User: How can an antibody cover exposed hydrophobic side chains on a largely helical surface while satisfying the polar groups around them? That is the problem at this site on an anti-sigma factor antagonist from Spirochaetota.

Target: MNQLALKEKIGVNYMLLELTGTLDSYTITELQEKLFEYIADTNVVLDSSQIIQVDSSGVGLILAGHNDAESSGTKLFIMNPSEPVKRALERTGFFDMFHIIHSVTEVSDD

Starting antibody Fv: VH: EVTLKESGPALVKPTQTLTLTCTFSGFSLSLLGIAVGWIRQPPGKALEWLANIWSNDQKFYNPSLKNRLTISKDTSKNQVVLTMTNMDPVDTATYYCARTDWLYFDVWGQGTMVTVSS VL: DIQMTQSPSSLSASVGDRVTITCLASEDGDFSAAWYQQKPGKAPKLLIYAIHLLQSGVPSRFSGSGSGTDYTLTISSLQPEDFATYYCQQHNFFRSTFGGGTKVEIK

In silico complex, binder last:
Amino acid sequence: MNQLALKEKIGVNYMLLELTGTLDSYTITELQEKLFEYIADTNVVLDSSQIIQVDSSGVGLILAGHNDAESSGTKLFIMNPSEPVKRALERTGFFDMFHIIHSVTEVSDD
Amino acid sequence: EVTLKESGPALVKPTQTLTLTCTFSGFSLSLLGIAVGWIRQPPGKALEWLANIWSNDQKFYNPSLKNRLTISKDTSKNQVVLTMTNMDPVDTATYYCARTDWLYFDVWGQGTMVTVSS
Amino acid sequence: DIQMTQSPSSLSASVGDRVTITCLASEDGDFSAAWYQQKPGKAPKLLIYAIHLLQSGVPSRFSGSGSGTDYTLTISSLQPEDFATYYCQQHNFFRSTFGGGTKVEIK
């Protein structure tokens, strides 16, 4: 059975979500709820360095979160994407349009 | 409110090219990860996916039909156009356009019936 | 080339019955699945996305499950408005395939 662990840390102008495990249709529900709750009012940083697998439902959530952030005037940042996440986002052809960062110190409102 | 509406000829002769236009409102195809797709349904038969076009202009086609299909968009007009060449009576169907917001067709147009006959 | 085998092609049921519809995909991969309801003369309506998540406004008597190549739609207690044709869809970012449909009729 696949699992996703989610830890939350509050920053000055962002919510950091640290993700460990598999991001798929069965593990996605808590992340979906938290992401859309937070992204309406603040930037969200997804630390995806510990994601070992992602399916099309997981990629779809990242795309939807990015779009919702744009509509809300906030940003969704993808921090330190693991190889599975990087490859999955690259296959979309949208990789260069995501906000890829390596540290929360890179978070900006611009 | 998100809406889509299909327009085009109701009758096409065999061998002619079909051109269908999807005019939409309530969303923009300039946003990341938004697509419009085309699906057809022959009378009394199953749904068949034809093509998607994404906001970054990436285009994907049903492999069995790809040599006959061309999809394009005009973001300034909120339109997506499907062209299908060499029409045959077996292509008689209702043609739908629909939006994807998370890989799923969450909003559909009402469809337009296209009959291919002499 | 992806093929979806949906079964049964039709079924008859009474109000209150539990209904199960299955789809089997010919390929596994990084696909996910959705279920649609279609009434005569109408466009399809999304019911289930990401294999098991309910679209907004869809009653809780609908549920989805599955993994890999096997997907199931269940209606726990069939209602009069549920008599329709149901389609599964397997998809990723590059392509999509619909099942052949299941017509649910009143007994």

Expert: It needs close nonpolar packing and well-placed hydrogen bonds. Binder residues here carry VH or VL, unprefixed residues are the target's, and numbering is sequential along each chain. Initially, VH L32 lies against L63, F94 and M97, VH W102 covers I28, Q32, G60 and L61, and VL loops meet S25, Y26, S56 and S57. Every structure, gain, loss and neutral effect described is a computational estimate, not a measurement.

User: How does VL H52S affect recognition of the target?

Expert: This CDR-L2 histidine rests against S25 and Y26 and hydrogen-bonds to the S25 backbone. Predicted recognition suffers, so the starting design remains the incumbent. The variant has no reliable modelled placement, but serine may be too short to preserve those contacts.

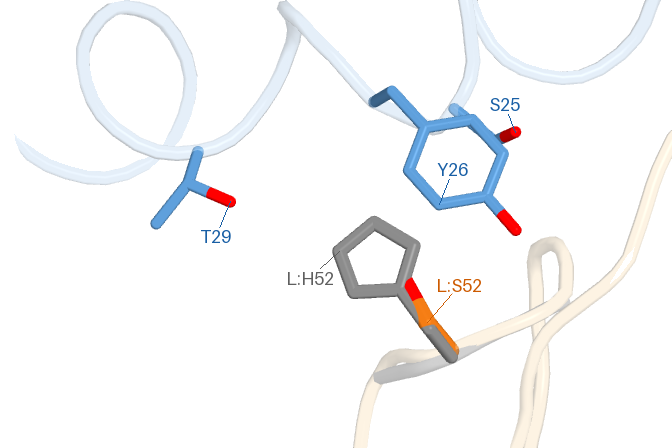
VL H52S is overlaid on the earlier pose near S25, Y26 and T29, with the old side chain gray, the new one orange and target residues blue. Only one of the repeated predictions is pictured each time, with dashes for its possible hydrogen bonds; the text goes by what most predictions agree on, which may be fewer bonds.

User: Does VL I51H reduce the binder's hold?

Expert: This neighbouring isoleucine also lies against S25 and Y26. Yes, the predicted hold is reduced. Histidine's contacts are uncertain, though a polar ring may suit this target loop less than an aliphatic group does.

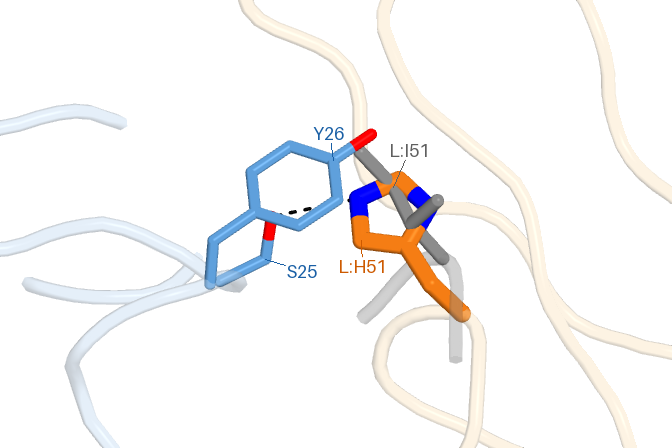
VL I51H is shown with S25 and Y26.

User: Is VH L31I likely to make the binder stickier?

Expert: The leucine, in CDR-H1, only grazes N67. No, the variant is predicted to be less sticky. No dependable pose emerges, and so faint an original contact does not explain the loss.

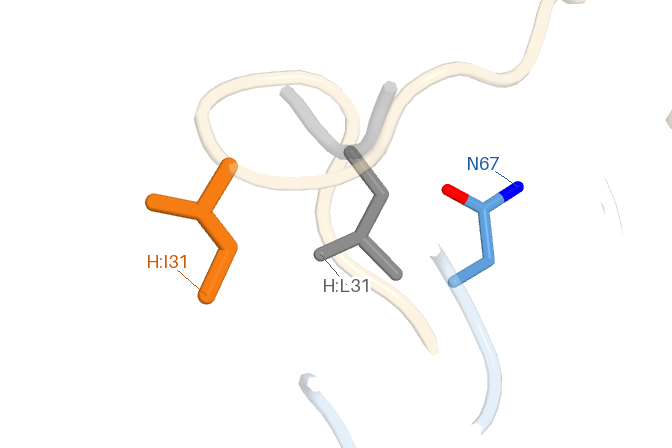
VH L31I is shown with N67.

User: Does VH L103Y outperform the incumbent?

Expert: This CDR-H3 leucine sits against S56. No, the variant underperforms in predicted binding. Its arrangement is unresolved, so crowding by the larger tyrosine is only a possibility.

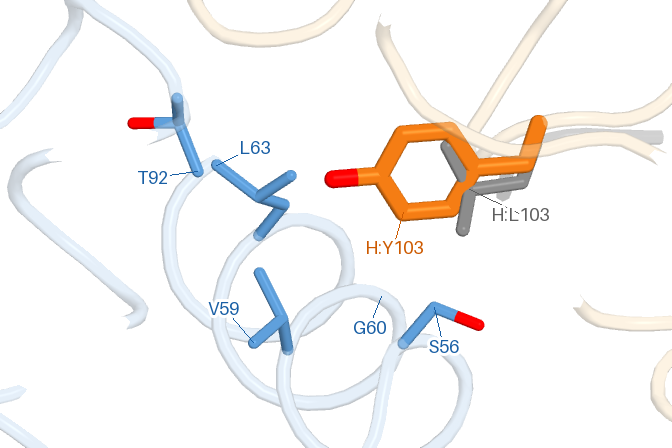
VH L103Y appears with S56, V59, G60, L63 and T92.

User: Does binding rise after VL F31S?

Expert: The CDR-L1 phenylalanine just brushes S56. Yes, computed binding rises, and the replacement is carried forward. Serine touches S56 just as lightly, while VH Q58 loses its hydrogen bond to the T92 backbone. The contacts do not explain the gain, though the loop may benefit from shedding an underused hydrophobic ring.

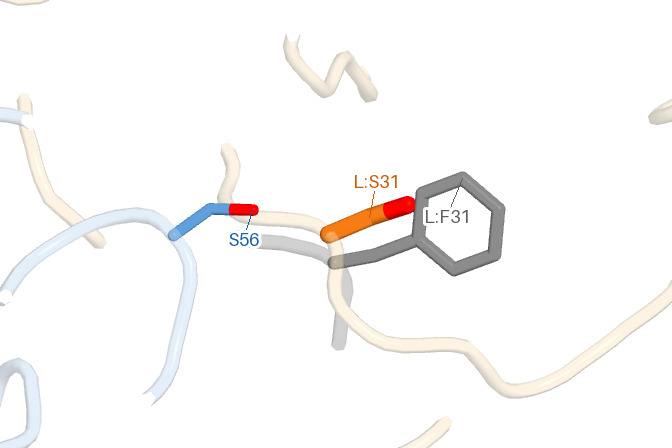
VL F31S is shown with S56.

User: What happens to binding with VH N56I + VL D30T + VL I51E?

Expert: VH N56, in CDR-H2, hydrogen-bonds to the T92 and G93 backbones and touches F94. The VL D30 backbone bonds to S56, and VL I51 meets S25 and Y26. Predicted binding deteriorates sharply, so the incumbent stays. No trustworthy pose results. Losing the amide's hydrogen bonds or putting charge beside Y26 could hurt, but this trial cannot apportion blame.

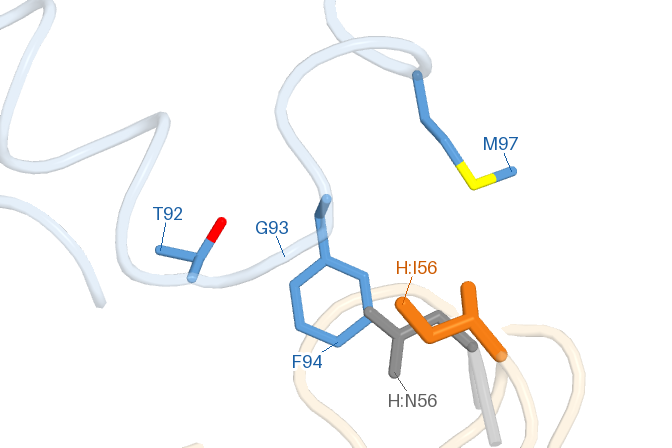
VH N56I appears with T92, G93, F94 and M97.

User: What does VH L31K do to recognition?

Expert: The leucine still makes only glancing contact with N67. Modelled recognition suffers. Yet lysine hydrogen-bonds to S71, and further bonds appear to T92, S56 and S25. Since isoleucine also fares worse, leucine may help shape the loop in a way that added bonds cannot replace.

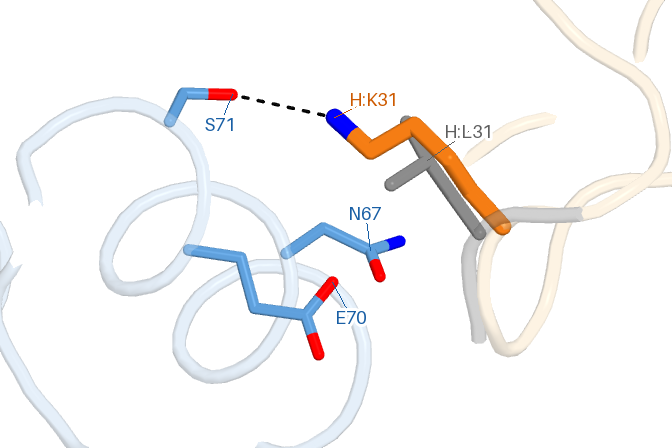
VH L31K is shown with N67, E70 and S71.

User: Does VH G33A loosen the hold?

Expert: This CDR-H1 glycine scarcely reaches L63, N67 and F94. No, the predicted hold becomes firmer, and alanine joins the incumbent. It nestles against F94 and M97, and its backbone takes over the hydrogen bond to N67 from VH L32. That leucine trades H66 and F94 for packing against N67 and E70, while VH Q58 regains its T92 bond. The added methyl probably fills a small hydrophobic gap and may steady the loop.

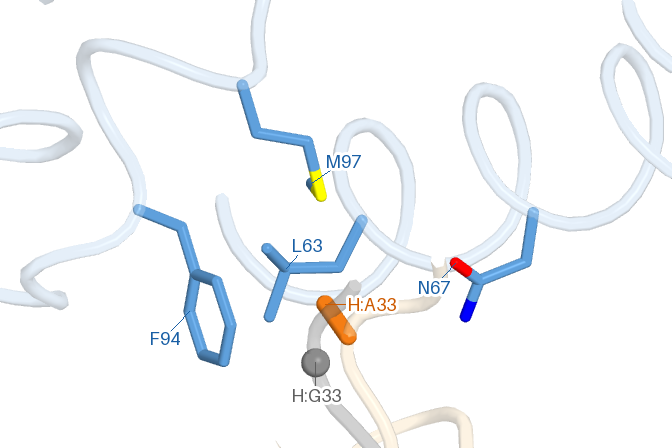
VH G33A appears with L63, N67, F94 and M97.

User: Is VH A33G + VH Q58N likely to be stickier?

Expert: The alanine contacts N67, F94 and M97, and the CDR-H2 glutamine bonds to the T92 backbone. No, the pair is predicted to be far less sticky. Glycine merely skims L63 and F94, asparagine hardly reaches T92 and G93, and VH L32 leaves N67 and E70. Undoing the alanine's gain probably contributes, and the shorter amide may add to the cost.

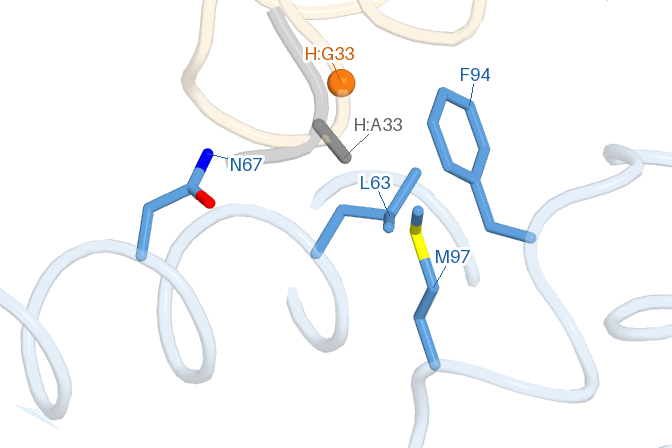
VH A33G is shown with L63, N67, F94 and M97.

User: Does VH A33G + VH W102A outperform the incumbent?

Expert: The alanine has those same contacts, while the CDR-H3 tryptophan spans I28, Q32, G60, L61 and A64. No, predicted binding is much poorer. Glycine again makes little contact, VH A102 touches L63, and VH L32 exchanges N67 and E70 for M97. Shrinking both side chains probably sacrifices too much packing.

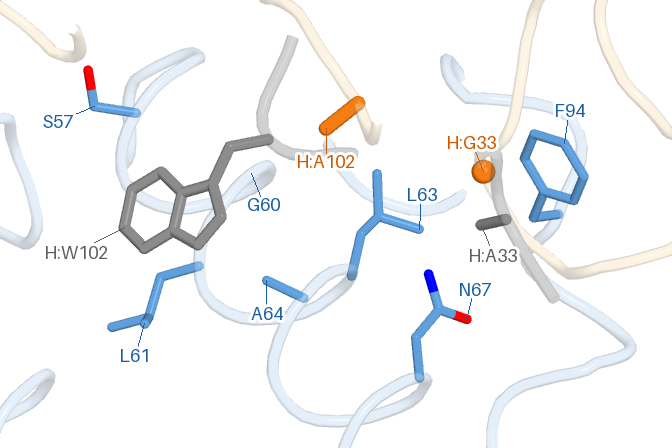
VH A33G + VH W102A appears with G60, L61, L63, A64, N67 and F94.

User: Does binding rise after VH N56T?

Expert: The asparagine now bonds to the G93 backbone and leans on F94. No, computed binding falls. Threonine keeps the F94 contact but loses the bond. VH A33 also leaves M97, although VL F94 gains packing against R91. Threonine's hydroxyl probably lacks the amide's reach and geometry.

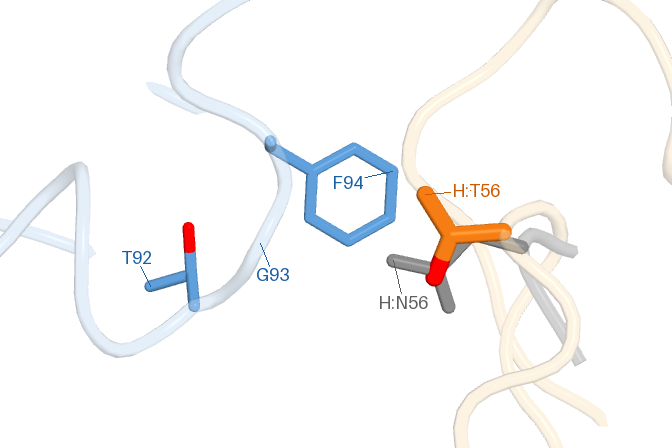
VH N56T is shown with T92, G93 and F94.

User: What happens when the binder carries VH F60Y?

Expert: This CDR-H2 phenylalanine has no persistent target contact. Predicted binding stays about level, and the replacement is not kept. Tyrosine finds no steady partner either, which may explain the indifference. Elsewhere, VH W54 gains contact with L63 and VL D30 loses a salt bridge to R91.

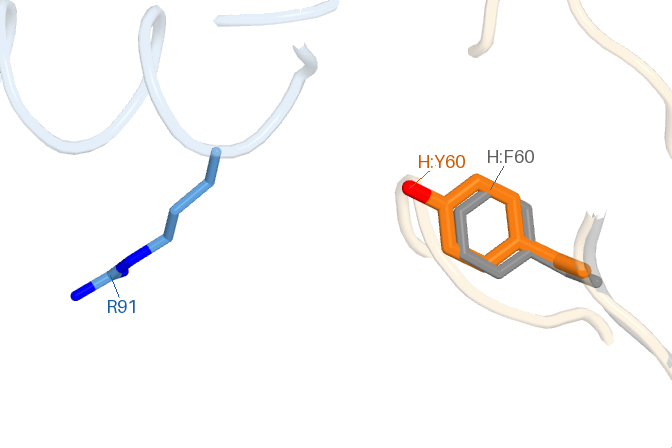
VH F60Y is shown with R91.

User: How does VH Y104W + VL H91E affect recognition?

Expert: The CDR-H3 tyrosine lightly touches S57, and the CDR-L3 histidine grazes S56. Predicted recognition improves, and both replacements enter the incumbent. Tryptophan still only brushes S57, while the glutamate's backbone hydrogen-bonds to S56. The VH L31 backbone bonds to H66, VH W54 meets L63 and VH Q58 meets G93, although VH A33 and VL F93 lose some packing. The benefit may come from loops resettling, and neither replacement can be credited alone.

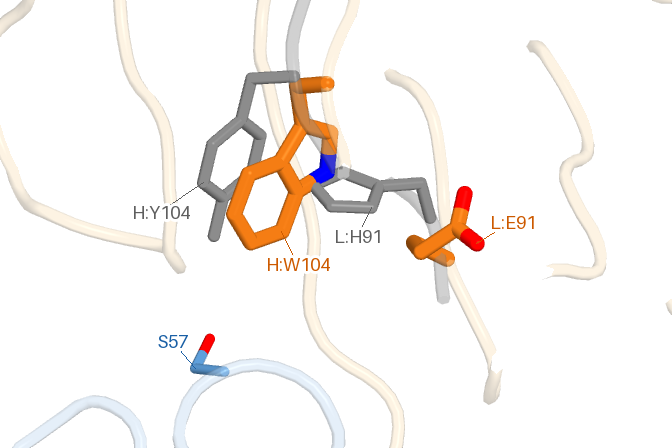
VH Y104W + VL H91E appears with S57.

User: Does VH W102A alone reduce the hold?

Expert: The tryptophan still covers I28, Q32, G60, L61 and A64. Yes, the modelled hold is reduced. Alanine touches G60, L63 and A64, VH W104 reaches G60, and VH D101 bonds to N67. In this background, those gains apparently cannot repay the lost contacts, including the ring's coverage of I28, Q32 and L61.

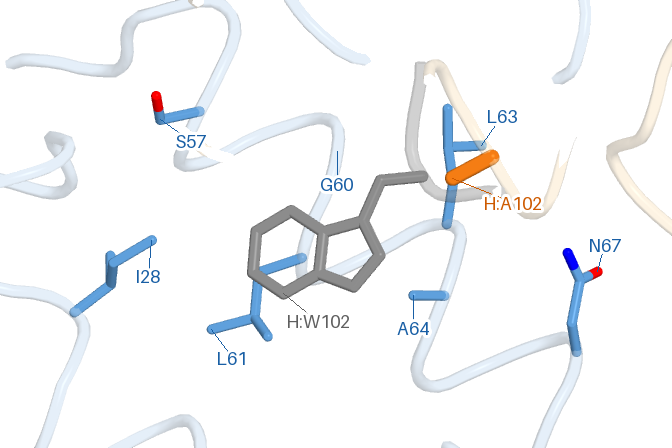
VH W102A is shown with I28, G60, L61, L63, A64 and N67.

User: Is VH W102A + VL L53S + VL F93I likely to make the binder stickier?

Expert: The tryptophan covers that same patch. VL L53, in CDR-L2, skims I28, T29 and Q32. VL F93, in CDR-L3, lies against D55, V59, A88 and R91, with its backbone bonded to S56. Yes, the variant is predicted to be stickier, and it becomes the incumbent.

The binder shifts on the target. VH A102 meets L63 and A64, VL S53 hydrogen-bonds to Q32, and VL I93 settles against L63 and T92. VH A33 regains M97, and VH D101 bonds to N67 while approaching the like-charged D68. Since VH W102A alone fares worse, one or both VL replacements probably enable a fit that accommodates the small residue.

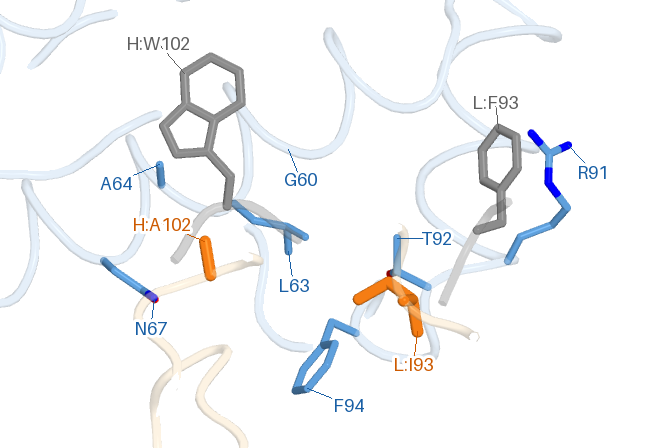
VH W102A + VL F93I appears with G60, L63, A64, R91 and T92.

User: Which design comes out best overall?

Expert: It carries VH G33A + VH W102A + VH Y104W + VL F31S + VL L53S + VL H91E + VL F93I. Its predicted binding is far better than the starting design's, and its interface is modelled with confidence.

Final design: VH: EVTLKESGPALVKPTQTLTLTCTFSGFSLSLLAIAVGWIRQPPGKALEWLANIWSNDQKFYNPSLKNRLTISKDTSKNQVVLTMTNMDPVDTATYYCARTDALWFDVWGQGTMVTVSS VL: DIQMTQSPSSLSASVGDRVTITCLASEDGDSSAAWYQQKPGKAPKLLIYAIHSLQSGVPSRFSGSGSGTDYTLTISSLQPEDFATYYCQQENIFRSTFGGGTKVEIK

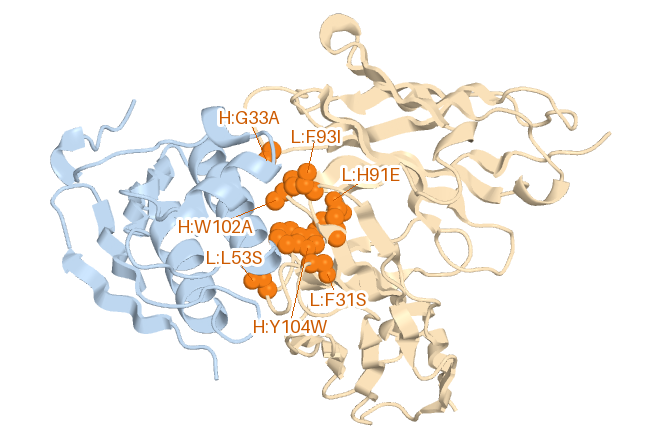
The whole final complex shows the target in pale blue and the binder in pale orange, with side chains that differ from the start as orange spheres.

User: What does this target want from a binder?

Expert: The predictions favor close nonpolar packing over L63, F94 and M97. Alanine at VH 33 has the clearest support, with VH W54 also covering F94. In the final pose, VH A102, VH L103, VH W104 and VL I93 cover G60, L63 and A64, but the small residue at VH 102 is favored only alongside the VL replacements that accompany it.

Around that patch, they favor well-placed polar groups: the amides of VH N56 and VH Q58 for the G93 and T92 backbones, VL D30 for S56, and VL H52 and VL S53 for Q32. They also prefer isoleucine at VL 51 beside S25, leucine at VH 31, and serine over phenylalanine at VL 31.

They disfavor glycine at VH 33, threonine at VH 56, tyrosine at VH 103, histidine at VL 51, serine at VL 52, and removing the VH W102 ring on its own. Extra hydrogen bonds do not guarantee a predicted gain, so each side chain needs judging together with its neighbours.